Side-chain changes in a minibinder against RNA deprotection pyrophosphohydrolase

The target is RNA deprotection pyrophosphohydrolase from Jeotgalibacillus: MYIFKDFFNKKVELSFDDQPFSESPKHVWIMTRYENKWVMTKHKKRGLEFPGGKVEQGETVEQAARREVREEVGAEISDLYYIGQYKVEGNPSIIKSIFFTEVTHFIEQDHYFETNGPHLLEEDLLVHRNEDQFSFIMKDDVVVHAHLFWEKHLKEREV

The starting minibinder: MSREEVIDLLEMILYKLAKLSKNYFENPGKVDEEVGKLVQEIFEEIGLSQKDSQKLMKLYQRYQESTDNDEKKEILEQIIDLLTDVLYSMLQ

All structures and binding effects here are computed, not measured.

The first design changes binder Ala18 to Phe and Gln92 to Met, which is predicted to be strongly detrimental. Ala18, in helix 1, lies against target Phe7 and Phe8, while Gln92, at the chain's end, hydrogen-bonds to target Lys54 and Ser93. The variant has no reliable bound structure, and either change could be responsible. The starting design remains the baseline.

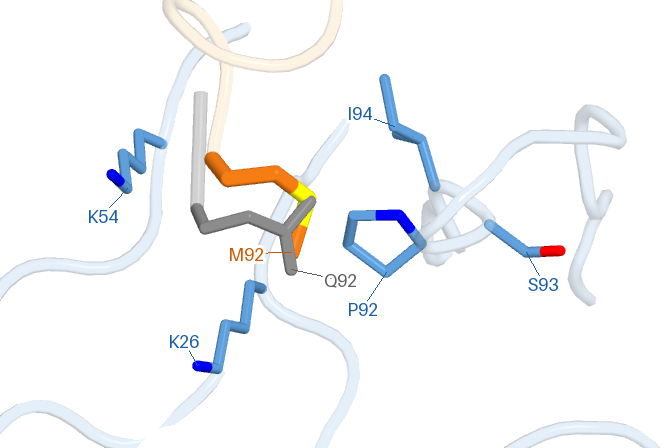
Gln92 to Met near target Lys54, Pro92 and Ser93, with the old side chain gray, the new one orange and target residues blue. Throughout, dashed lines are the polar contacts of just the one model drawn; the text follows the consensus of the predictions, so the two can differ.

Given Asp8 to Asn and Tyr15 to Asp, both in helix 1, the model expects greatly diminished binding and finds no convincing placement. The changes remove the charge that pairs with target Arg46 and put a carboxylate where a ring meets target Phe7 and Phe136. Burying charge against aromatic rings is generally costly, though the effects cannot be separated here.

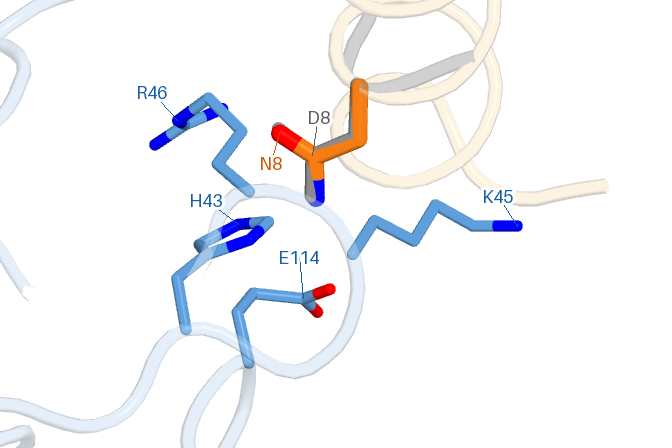
Asp8 to Asn, laid onto the earlier design's pose, near target His43, Arg46 and Glu114.

Glu11 to Pro with Leu91 to Glu may render the binder far less potent than the baseline, and its position becomes uncertain. Proline gives up a salt bridge to target Arg46 and may distort helix 1. In helix 4, glutamate replaces a leucine resting on target Ile94. Neither change is kept.

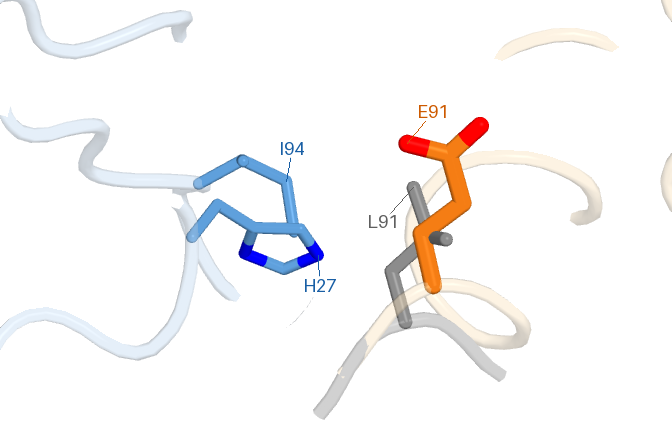
Leu91 to Glu near target His27 and Ile94.

If Ser89 to Ile is introduced in helix 4, the predicted verdict is essentially no change. Serine only grazes target Asn91 and Pro92, whereas isoleucine packs against the proline. Binder Met12 and Asp85 lose packing elsewhere, perhaps offsetting that gain, and the baseline stands.

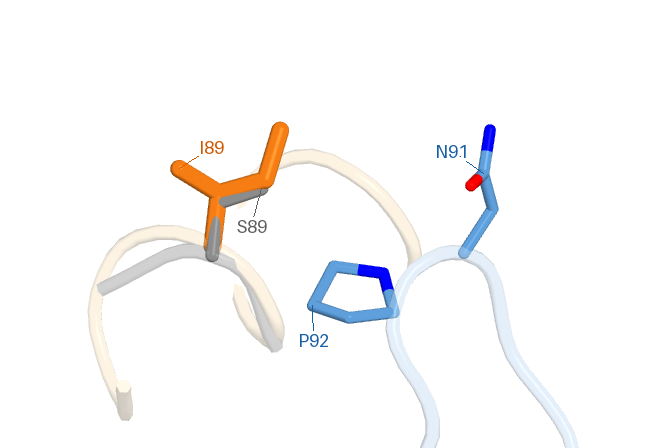
Ser89 to Ile near target Asn91 and Pro92.

Asp8 to Glu with Tyr88 to Phe seems inconsequential for predicted binding and is not adopted. Glutamate keeps the hydrogen bond to target His43 and trades the Arg46 salt bridge for packing on His43 and Lys45. In helix 4, phenylalanine covers target Val88, Gly90, Pro92 and Ile94 just as tyrosine does, suggesting that the hydroxyl is dispensable.

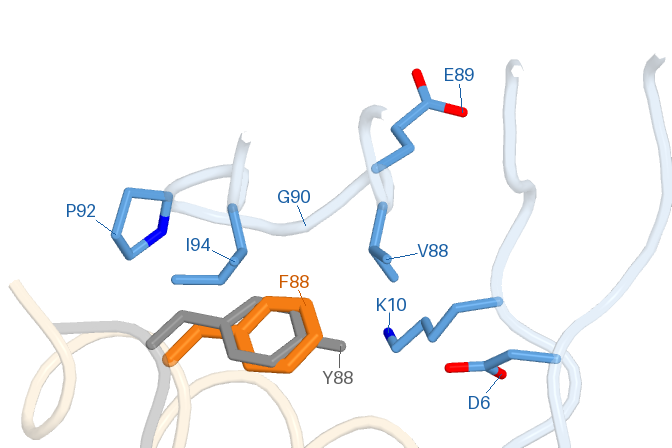
Tyr88 to Phe near target Val88, Gly90, Pro92 and Ile94.

For Thr84 to Val with Tyr88 to Val, the computed call is strongly unfavorable, with no dependable complex. Thr84, in helix 4, rests on target Lys10, and valine has nearly the same shape. Losing the broad ring at binder position 88 therefore looks the likelier cause, although this pair cannot establish it.

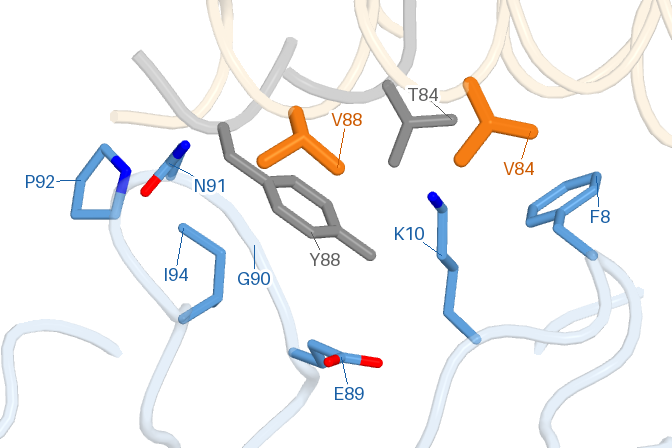
Tyr88 to Val and Thr84 to Val near target Lys10, Gly90, Pro92 and Ile94.

For binding to the target, Ser53 to Arg is predicted to be neutral. This helix 3 position makes no lasting target contact with either side chain, so the added charge presumably finds no partner there. The baseline is unchanged.

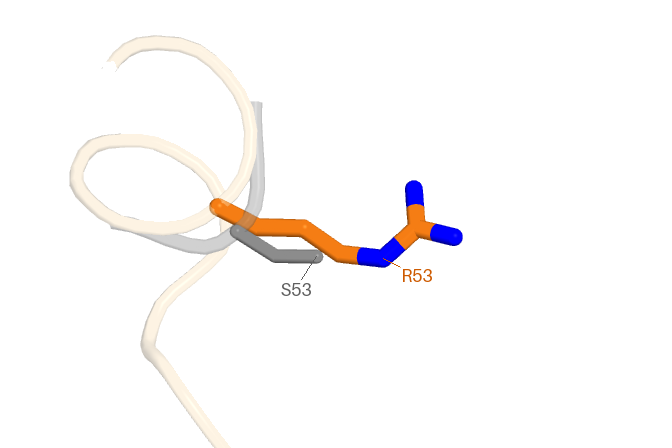
Ser53 to Arg, with no target residue close enough to be drawn.

Given Ala18 to Phe alone, the model expects sharply diminished binding and cannot place the binder with confidence. Alanine's methyl group fits against target Phe7 and Phe8, apparently leaving no room for another ring. This change is enough to account for the first design's result.

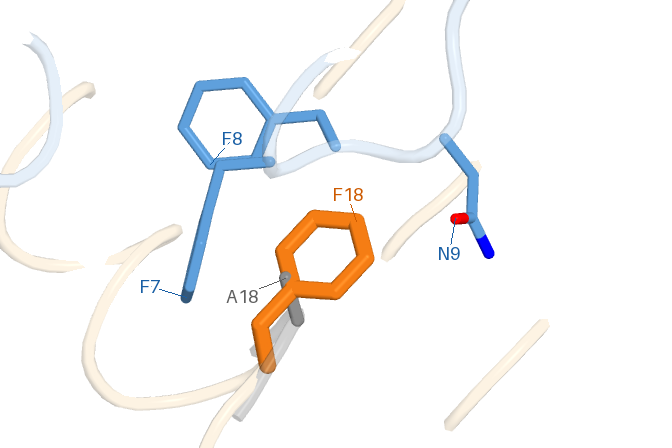
Ala18 to Phe near target Phe7, Phe8 and Asn9.

Val6 to Ala with Glu77 to Trp is predicted to make the binder more potent. Binder position 6, in helix 1, has no steady target contact before or after. Neither has Glu77 in helix 4, but tryptophan reaches target Phe8 and Asn9. Covering that phenylalanine plausibly supplies the gain, though neither change is tested alone. Binder Met12 loses touch with target Phe136. This design becomes the baseline.

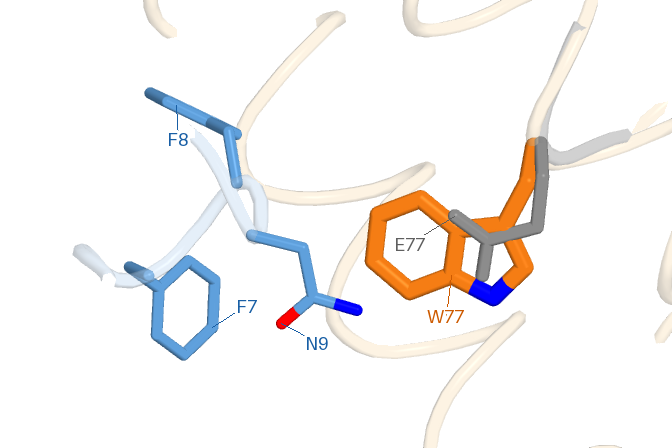
Glu77 to Trp near target Phe7, Phe8 and Asn9.

If Tyr15 to Val is introduced, the predicted verdict is improvement. Valine retains tyrosine's packing on target Phe7 and Phe136 and adds Phe8. A compact nonpolar group may let helix 1 settle among these rings, which a charged aspartate would suit poorly. Binder Asp85 gains a salt bridge to target Lys10, while binder Asp8 loses its bridge to Arg46. Val15 joins the baseline.

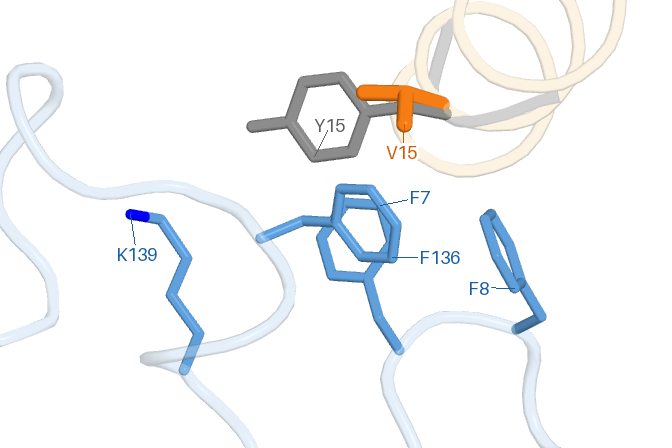
Tyr15 to Val near target Phe7, Phe8 and Phe136.

Lys22 to Phe with Gln92 to Met appears unfavorable to predicted binding, so both are dropped. In helix 1, phenylalanine still touches target Phe7 but cannot make lysine's hydrogen bond to its backbone. Methionine keeps glutamine's contacts with target Lys54 and Pro92 and adds Ile94. The lost hydrogen bond is thus a reasonable, unproven explanation.

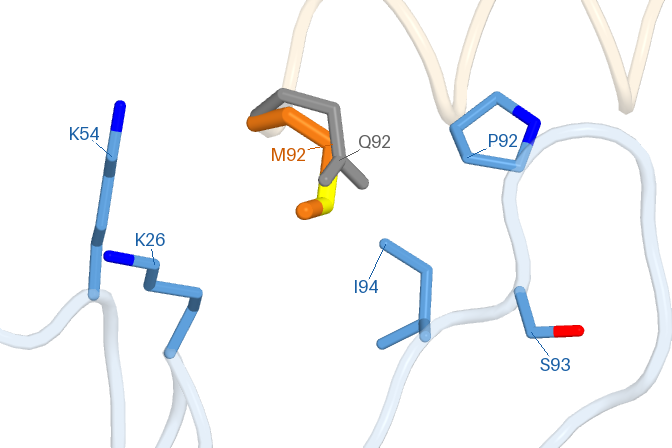
Gln92 to Met near target Lys54, Pro92 and Ile94.

For Lys19 to Arg with Asp85 to Met, the computed call is strongly unfavorable, and no clear binding arrangement emerges. Arginine preserves the charge of a lysine lying on target Phe7, but is bulkier. Methionine can reproduce neither aspartate's salt bridge to target Lys10 nor its hydrogen bond to the Asn91 backbone, so it may be the costlier change.

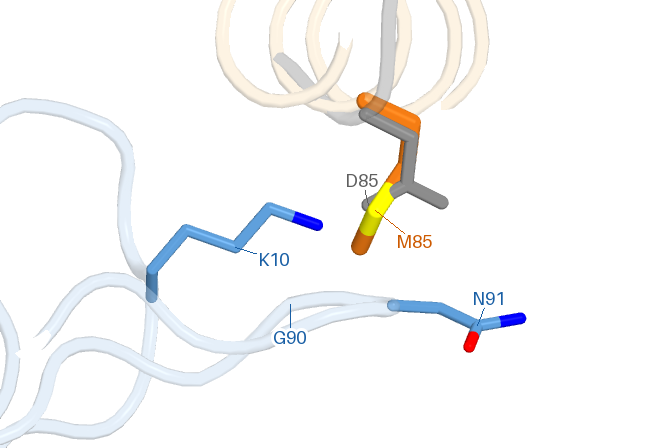
Asp85 to Met near target Lys10, Gly90 and Asn91.

Ile80 to Val with Leu91 to Ser, both in helix 4, is predicted to be beneficial. Valine keeps isoleucine's contact with target Phe8, and the backbone hydrogen bond from binder position 91 moves from target His27 to Lys54. Binder Asp81 gains a backbone hydrogen bond to target Lys10, while binder Thr84 loses its hydrogen bond there and its packing on Phe8. These mixed shifts do not clearly explain the gain. Both changes enter the baseline.

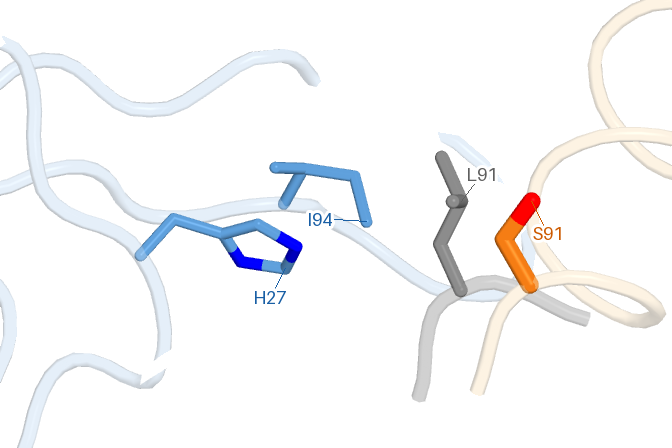
Leu91 to Ser near target His27 and Ile94.

Given Val31 to Ala and Thr84 to Val, the model expects roughly unaltered binding, and the baseline stays. Binder position 31, in helix 2, has no steady target contact either way. Val84 touches target Phe8 as well as Lys10, while binder Asp81 loses its backbone hydrogen bond. This tolerance points toward Tyr88 to Val as the earlier problem, albeit on a different baseline.

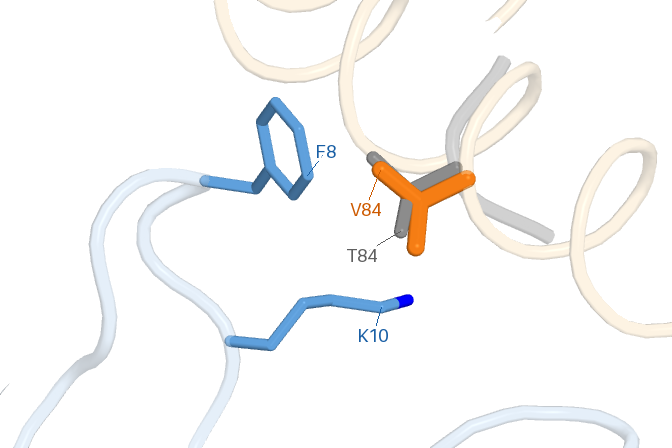
Thr84 to Val near target Phe8 and Lys10.

Tyr88 to Thr is predicted to leave the binder less potent and is not kept. Threonine touches target Pro92 and Ile94 but no longer reaches target Val88. Binder Thr84 regains contacts, while binder Asp81 and Gln92 lose some. Together with the phenylalanine and valine variants, this suggests that the patch needs a large side chain.

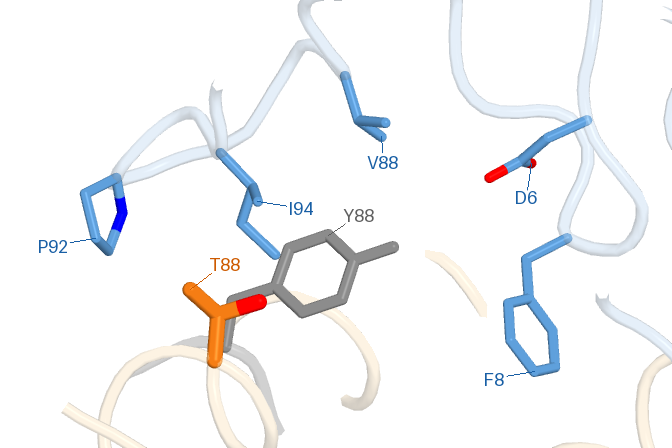
Tyr88 to Thr near target Val88, Pro92 and Ile94.

The best design carries Val6 to Ala, Tyr15 to Val, Glu77 to Trp, Ile80 to Val and Leu91 to Ser. It is predicted to bind far better than the start, with a confidently modelled interface.

Its sequence: MSREEAIDLLEMILVKLAKLSKNYFENPGKVDEEVGKLVQEIFEEIGLSQKDSQKLMKLYQRYQESTDNDEKKEILWQIVDLLTDVLYSMSQ

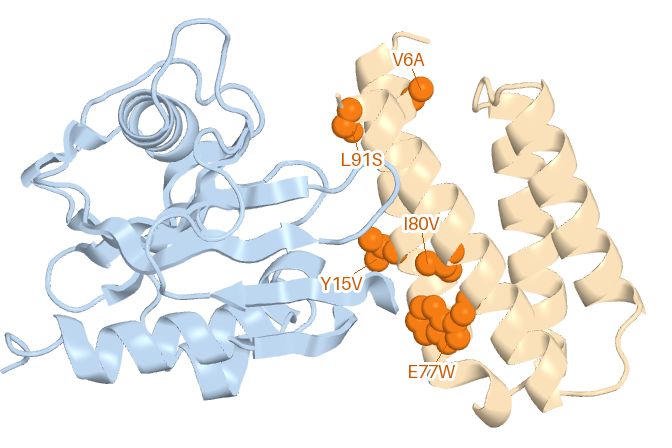
The final complex, with the target pale blue, the binder pale orange and side chains that differ from the start as orange spheres.

The predictions favor a binder whose helices 1 and 4 surround target Phe7 and Phe8 with well-sized nonpolar groups: alanine at binder position 18, valine at 15, Leu14 and Val80 alongside, and probably tryptophan at 77. They also favor an aromatic ring at binder position 88, spanning target Val88, Pro92 and Ile94.

Around these patches, the predictions support keeping binder Lys22 for the target Phe7 backbone, Asp81 and Asp85 for target Lys10, and Glu11 for target Arg46, although none is tested alone. Binder positions 31, 53, 84 and 89 tolerate the changes tried. The clearest things to avoid are bulk at binder position 18 and a small side chain at 88, with charge at 15 and proline within helix 1 also suspect.